Designing a minibinder against a DUF72 domain-containing protein

The target is a DUF72 domain-containing protein: MDESGSGGVGGEQGTIRVGIGGWIYEPWRQTFYPKGLPKTRELAHAASRLGTIEINSTFYGSQKPETFAKWRDETPDGFVFAVKAPRFSTHRRSLADAGESIARFIDGVVTLGDKLGPINWQLAPTKRFDHTEIEAFLALLPKQHQGRPLRHAIEVRHESFRDPSFIAAARAHGVAIVLAADSEYPQIADPTAPFVYVRLMGTQEHEPLGYPAAALDDWAERLRTLAAGAPVTELTPVEATPPRPVGRDVFAYVISGFKATNPLAARALIERLTPAAQRPERG

The starting binder is: MSELLEAALKELKELLGEDPNSAKDQAKYLKDKGVDVSDPSEIIQFFIKNGISDDKLQELVNYLD

In silico complex, binder last:
């Protein structure tokens, strides 16, 4: 997998990609999308301004391979989508029964090819941590499809998951735990996979860029720290002893909150993360 | 929730040729079709079953997430 320059692969520090959820939302017109931009050009525009996008409609409904192919083809080389897994796989009485649903979803989403980034398996807020059930679910997530590695993240929403045995299980399976930041949901910042998945959920209406400038500075620095393989201790990881530092790709999505400003917050983070020599002064 | 219902009203008009006169009429129309309008997932599933396009589905979902 490539990290440098194309959003890919590196030595010491992973690549940081920042984006949003979805790309079709009326308040983004004449703000994030310029006046007069045809709706059919919105994905291409968003993908030219952001490093990644989390596809969110996949949670509710199946998309045909042709749809994934269209999205793949409308975005630039090196762009990567995260994909929210279907609720049929994660909103079940028993997660251990999800195998068929998982397999069917993977068969479709791999049409994104090299643009397939992490898959986010979001659990319901009522799902409590049960070690045996979670182990069974993590074991169902295929590491590869036809030789192509797959990246999985699990998003938990119940406080019972702040448990070292959950961290250990996720790490044993190479599954990232979604860092659900600035939200009411449990925050678990422990790295468990060769990549990190962050959802930044704290944009507010009274902030022109969704977050205050200081908060954007802080998050940019935290994302760099995560990419360098170091823990971010102010985010209170569950384990007392951090794992060995290794560089990790970071996928960060500004999600929820005051959604109208989320692309502006994402852009503001990208600007902070782009070295000054590589961007215009007035950018 | 009201942003989701406004988007649903637009979709009722575009997808099904229905033109409810108000948000109350819209909620009644969906309820008469067996949709629990207090559950955004049921609203979305109704439109999926009725052939909503992928782009319009994403638009509706963005009012939830």
């Amino acid at each position: 997998m490539d990290e440098s320059g194309s959003g890919g692969v590196g030595g010491e520090q992973g690549t940081i990609r920042v984006g949003i959820g979805g790309w079709i939302y009326e308040p983004w017109r004449q703000t994030f999308y310029p006046k007069g931009l045809p709706k059919t050009r919105e994905l291409a525009h968003a993908a030219s301004r952001l490093g990644t996008i989390e596809i969110n409609s996949t949670f509710y409904g199946s998309q045909k391979p042709e749809t994934f192919a269209k999205w793949r083809d409308e975005t630039p080389d090196g762009f990567v989508f995260a994909v929210k897994a279907p609720r049929f796989s994660t909103h079940r009485r028993s997660l251990a029964d999800a195998g068929e649903s998982i397999a069917r979803f993977i068969d479709g989403v791999v049409t994104l090819g090299d643009k397939l980034g992490p898959i986010n398996w979001q659990l319901a807020p009522t799902k409590r941590f049960d070690h045996t059930e979670i182990e069974a679910f993590l074991a169902l997530l295929p590491k590869q499809h036809q030789g192509r590695p797959l990246r999985h993240a699990i998003e938990v929403r119940h406080e019972s998951f702040r448990d070292p045995s959950f961290i250990a299980a996720a790490r044993a399976h190479g599954v990232a735990i979604v860092l659900a930041a600035d939200s009411e949901y449990p925050q678990i910042a422990d790295p468990t996979a060769p990549f990190v998945y962050v959802r930044l959920m704290g944009t507010q209406e009274h902030e022109p860029l969704g977050y205050p400038a200081a908060a954007l500075d802080d998050w940019a620095e935290r994302l760099r720290t995560l990419a360098a393989g170091a823990p971010v201790t102010e985010l209170t990881p569950v384990e007392a002893t951090p794992p060995r530092p290794v560089g990790r790709d970071v996928f960060a999505y500004v999600i929820s909150g005051f959604k109208a400003t989320n692309p502006l917050a994402a852009r503001a983070l990208i600007e902070r993360l782009t070295p000054a020599a590589q961007r215009p002064e007035r950018g | 929730m009201s942003e989701l219902l406004e988007a649903a009203l637009k979709e009722l008009k575009e997808l099904l040729g229905e033109d409810p006169n108000s948000a109350k009429d819209q909620a009644k129309y969906l309820k008469d079709k067996g949709v629990d309008v207090s559950d955004p997932s049921e609203i979305i599933q109704f439109f999926i079953k009725n052939g909503i396009s992928d782009d319009k589905l994403q638009e509706l979902v963005n009012y939830l997430d």

All structures and effects described here come from computational prediction, and no binding has been measured.

1. The first step is I44F+Q58W+V61L. Binder I44 rests on target Y60, and binder V61 on target N56, S57 and Y60. Binder Q58 lies against target G22, W23, I24 and S57, hydrogen bonding to the backbone of W23 and I24. By the score, the variant is far inferior to the start, which remains the running best. No reliable binding arrangement emerges. Three larger side chains may crowd the interface, though their effects cannot be separated.

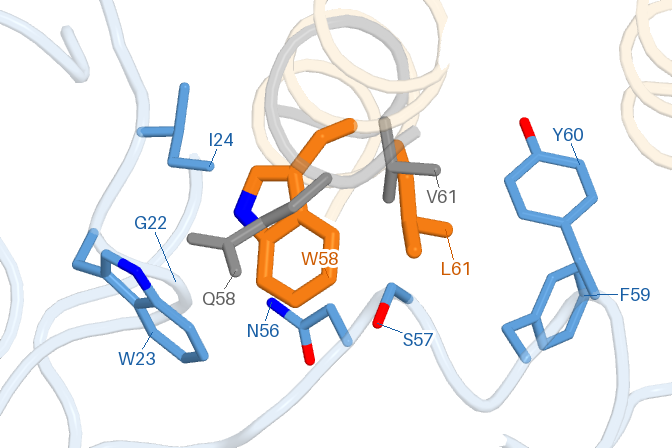
Q58W and V61L, with old side chains gray, new ones orange, and target residues including W23, S57 and Y60 blue. Throughout, dashed lines are the polar contacts of just the one model drawn; the discussion ignores those that don't recur across predictions.

2. In S41F+D54A+Q58E, binder S41 only grazes target Y60 and R87, D54 hydrogen bonds to target T67, and Q58 bonds to the target backbone at W23 and I24. The combination is superior by the score and becomes the running best. F41 now packs against target Y60 and R87, and A54 against target T67 and W71. E58 hydrogen bonds to target S57 and the backbone of N56 and S57. A carboxylate plausibly suits these donors, but no single replacement can take the credit.

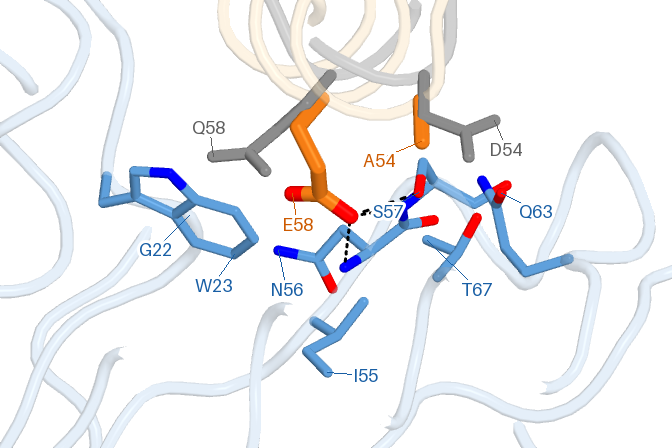
Q58E and D54A beside target W23, N56, S57 and T67.

3. Next comes I43V+V61A. Binder I43 has no lasting target contact, while V61 touches target N56, S57 and Y60. The score is essentially unchanged, and the running best stays. A61 reaches the same target residues, suggesting that a methyl group is enough here.

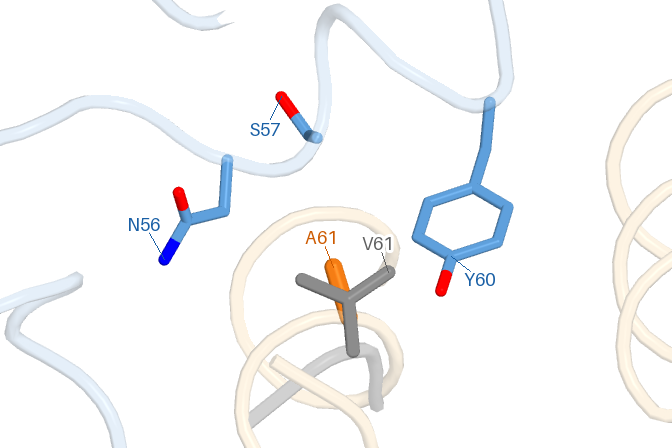
V61A with target N56, S57 and Y60.

4. A54I+E58K+L64W alters the binder's fourth helix, where A54 touches target T67 and W71, E58 bonds to target N56 and S57, and L64 leans on target Y60. The step is computed to be strongly unfavorable and is dropped. The binder can no longer be placed with confidence. Lysine cannot accept hydrogen bonds as glutamate does, and the added bulk at the other positions may also interfere.

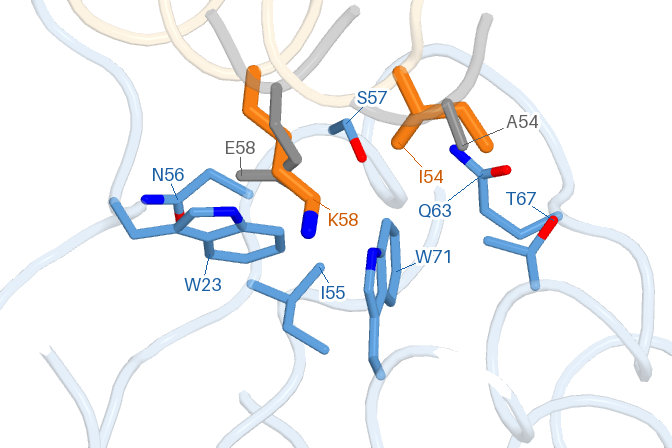
E58K and A54I laid onto the earlier design's pose, near target N56, S57, T67 and W71.

5. Before F41D+E58Q+N62S, binder F41 contacts target Y60 and R87, E58 bonds to target N56 and S57, and N62 bonds to the target backbone at G21, I24 and K259. The variant scores about level with the running best and is not adopted. D41 forms a salt bridge with target R87, Q58 still bonds to target N56 and S57, and S62 keeps the bonds to target I24 and K259. These polar contacts may substitute adequately for the old ones.

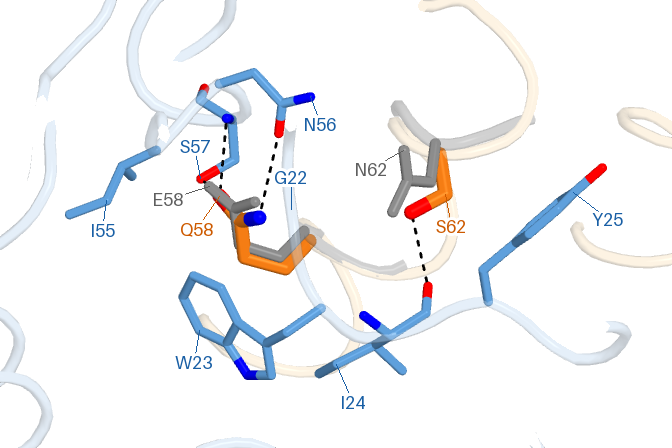
E58Q and N62S among target W23, I24, Y25, N56 and S57.

6. In L4F+I43V+V61A, only binder V61 starts with steady contacts, to target N56, S57 and Y60. This step is computed to be favorable and gives the new running best. A61 keeps those partners, binder N62 gains contact with target G22, and binder D65 forms a salt bridge with target R157. Comparison with step 3 points to L4F, at least alongside the other two replacements. F4 has no persistent target contact, so it may act through packing within the binder.

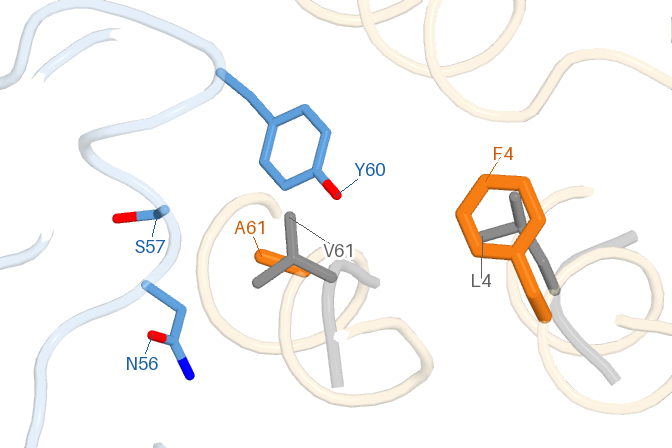
V61A and L4F, with target N56, S57 and Y60.

7. E6K+S38D changes the binder's first helix and a loop, at residues that do not regularly meet the target. The score hardly moves, and neither replacement is kept. The new side chains also lack steady contacts, which probably explains why their charges matter little.

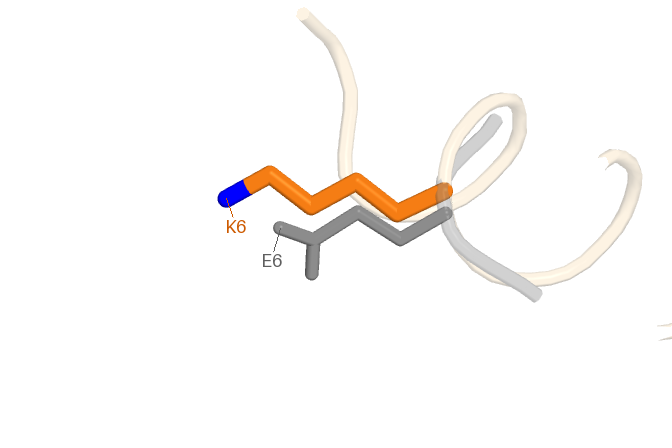
E6K, with no target residue near enough to draw.

8. E11I+K31R involves residues in the binder's first and second helices, neither in sustained contact with the target. By the score the pair is superior, and it is carried into the running best. Neither new side chain engages the target, although the backbone of binder A54 now bonds to target Q63, and E58 gains contact with target I24 and I55. The contacts offer no direct explanation for the gain.

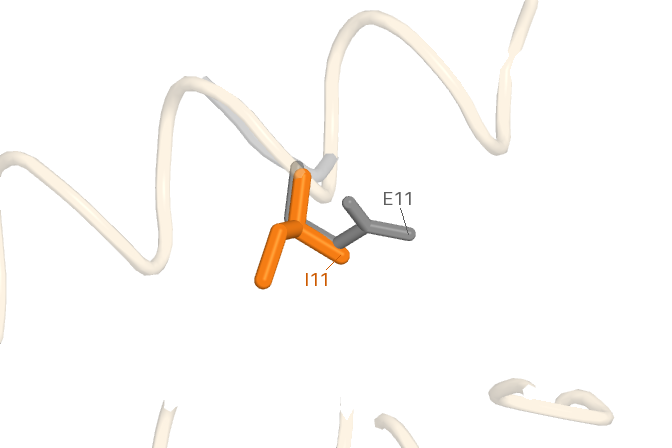
E11I, with no target residue close enough to be shown.

9. For I48P+A54T+N62Y, binder I48 initially brushes target Y60 and G61, A54 meets target Q63 and T67, and N62 bonds to the target backbone at W23 and I24. The result is far inferior by the score and is discarded. P48 touches target G61, T54 touches target T67 and W71, and Y62 trades the backbone bonds for packing against target G21, Y25, W28 and K259. Binder Q45 loses its bond to target Y60, perhaps because proline distorts the third helix.

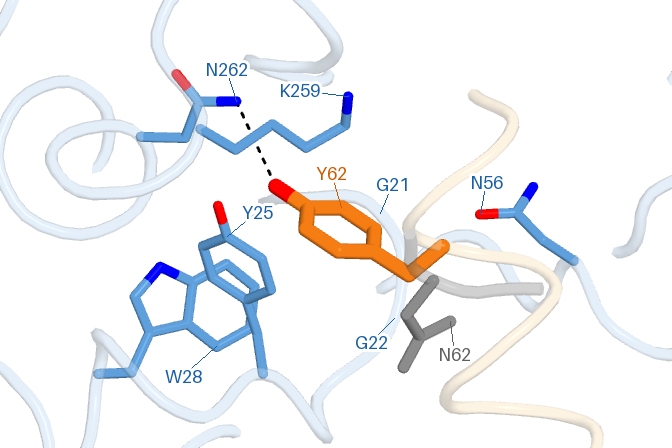
N62Y with target G21, Y25, W28, K259 and N262.

10. With E58R+E59Q+D65S, the outgoing binder residues are E58, bonded to target N56 and S57, E59, resting on target I24, and D65, only loosely in contact. The computed effect is highly unfavorable, so the running best stands. The prediction yields no dependable complex. Arginine is a likely culprit, since it puts a long, positive donor where an acceptor sat.

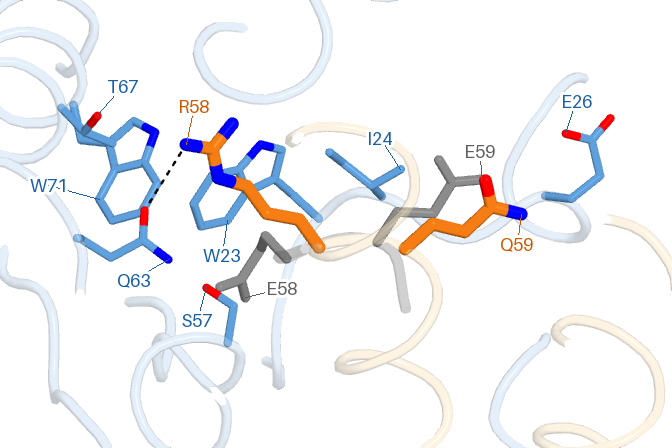
E58R and E59Q near target W23, I24, E26 and S57.

11. E3V+D55M replaces binder E3, which hydrogen bonds to target Y25, and D55, which touches target I24, forms a salt bridge with target K70 and bonds to target W71. The variant is inferior by the score and is set aside. V3 makes no steady contact, and M55 retains only target I24. Losing polar interactions at either or both sites probably accounts for the decline.

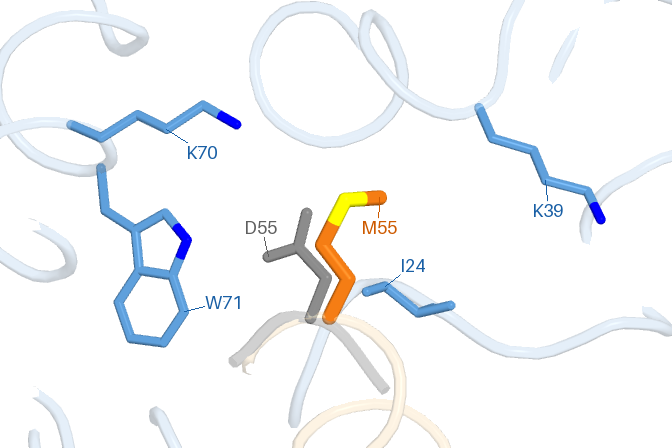
D55M beside target I24, K39, K70 and W71.

12. In D55E+E59K+D65S, binder D55 starts out paired with target K70 and W71, E59 lies on target I24, and D65 skims the target surface. The outcome is about neutral, leaving the running best in place. E55 preserves the salt bridge and hydrogen bond, K59 still touches target I24, and S65 bonds to target N56 and K259. Either acid seems to serve at binder position 55. Tolerance at 59 and 65 also strengthens the case against E58R in step 10.

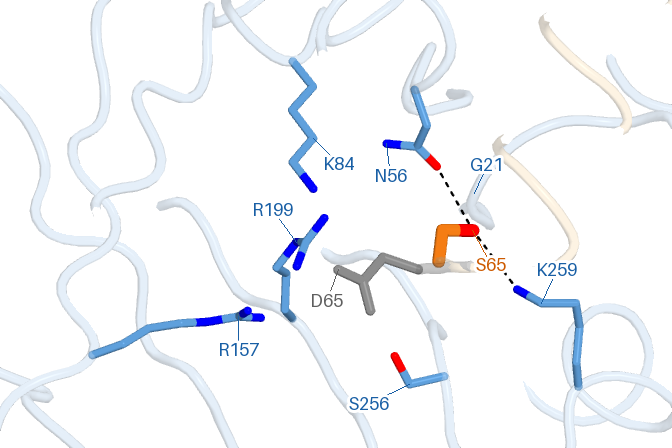
D65S with target N56, K84, R199, S256 and K259.

13. I44W+L64E changes two binder residues that both press against target Y60. It is computed to be very unfavorable and is not retained. W44 still touches that tyrosine and E64 hydrogen bonds to it, but binder F41 loses contact with it, and binder E3 separates from target Y25. A bulky ring and a new charge may upset the nonpolar cluster around target Y60.

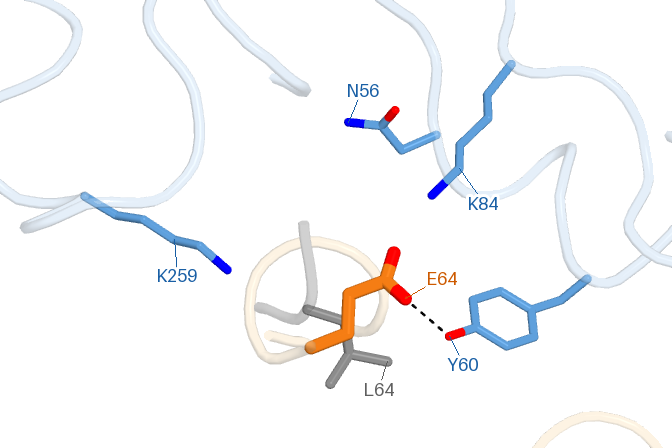
L64E near target N56, Y60, K84 and K259.

14. F41A+D55A+E58K acts on three binder contacts: F41 with target Y60 and R87, D55 with target K70 and W71, and E58 with target N56 and S57. The score puts this variant far below the running best, which is kept. Its position on the target is uncertain. As in step 4, lysine removes an acceptor, and the two alanines presumably give up aromatic packing and a salt bridge.

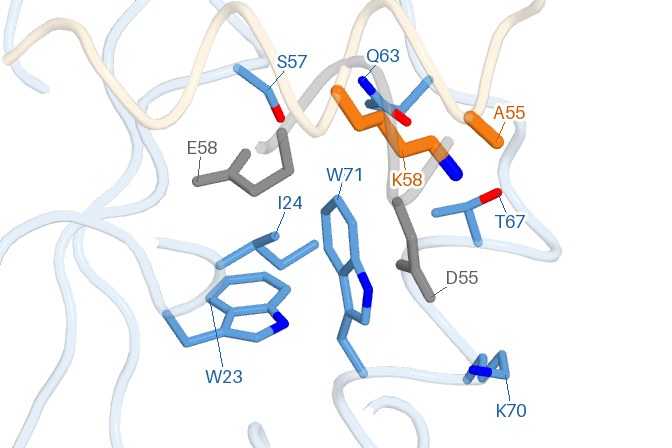
E58K and D55A with target W23, I24, S57, K70 and W71.

15. Ahead of E3I+A54S+L57M, binder E3 bonds to target Y25, A54 meets target Q63 and T67, and L57 sits on target S57. The step is computed to be unfavorable and is left behind. M57 extends to target G61 and Q63, but I3 loses target Y25, S54 lacks the bond to target Q63, and E58 packs less widely. These losses may outweigh methionine's greater reach.

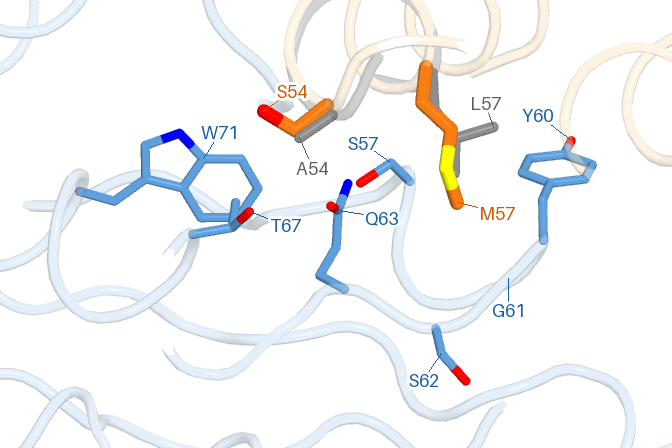
L57M and A54S beside target S57, G61, Q63 and T67.

16. E3V+A54N+L64W replaces binder residues that touch, respectively, target Y25, target Q63 and T67, and target Y60. Far inferior by the score, it leaves the running best unchanged. N54 bonds to target T67 and the W64 backbone to target Y60, while V3 has no stable partner. Binder E58 and N62 lose bonds to the target backbone, suggesting that the larger side chains shift the fourth helix.

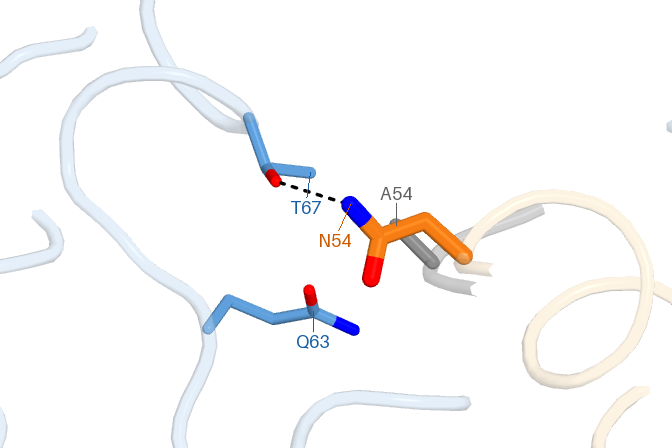
A54N with target Q63 and T67.

17. In E58F+A61N, binder E58 begins bonded to target N56 and S57, with A61 against target N56, S57 and Y60. The pair is computed to be markedly unfavorable and is rejected. F58 contacts target W23, I24, S57, Q63 and W71 but makes no hydrogen bonds, and N61 loses target N56. Aromatic packing seems a poor substitute for those bonds, although A61N may share responsibility.

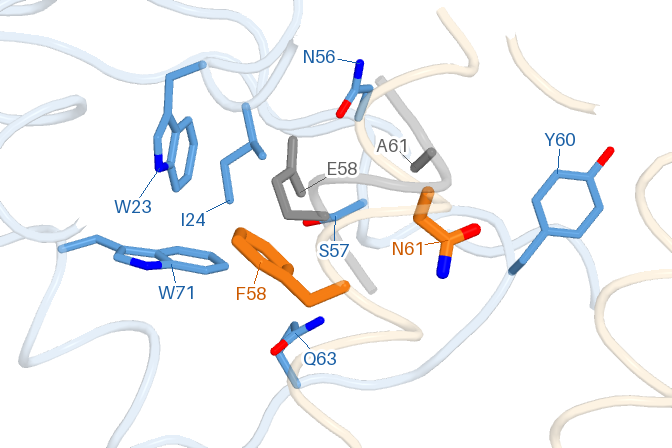
E58F and A61N among target W23, N56, S57, Y60 and W71.

The overall best design comes from step 8 and includes the replacements of steps 2 and 6, giving L4F+E11I+K31R+S41F+I43V+D54A+Q58E+V61A. It is far superior to the start by the score, and its interface is predicted with confidence.

Its sequence is: MSEFLEAALKILKELLGEDPNSAKDQAKYLRDKGVDVSDPFEVIQFFIKNGISADKLEELANYLD

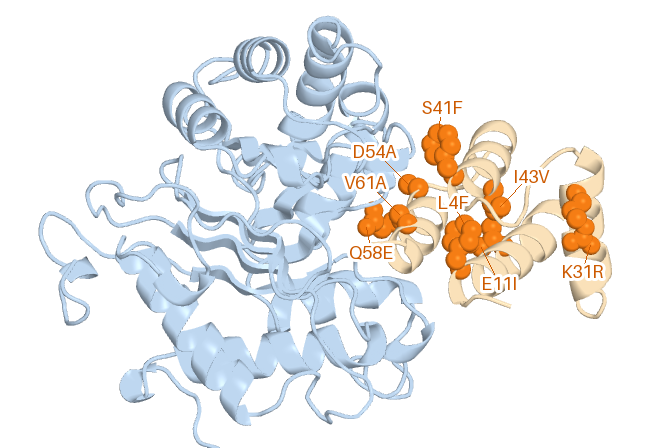
The final complex, with the target pale blue, the binder pale orange, and side chains that differ from the start as orange spheres.

The predictions favor a binder whose fourth helix supplies well-placed polar groups. Binder position 58 suits a hydrogen bond acceptor, glutamate or glutamine, facing target N56 and S57. Position 55 suits an acid for target K70 and W71, and position 62 a small polar residue for the target backbone around I24. Alanine fits at binder positions 54 and 61. Binder F41, I44 and L64 provide nonpolar packing around target Y60, while binder Q45 bonds to its backbone and binder E3 reaches target Y25. Replacements away from the interface can also improve predicted binding.

The predictions disfavor positive or aromatic residues at binder position 58, aromatics at 44, tryptophan or glutamate at 64, proline at 48, and nonpolar residues at 3 and 55. Each was tried only alongside other replacements, so these cautions are inferences, best supported at position 58.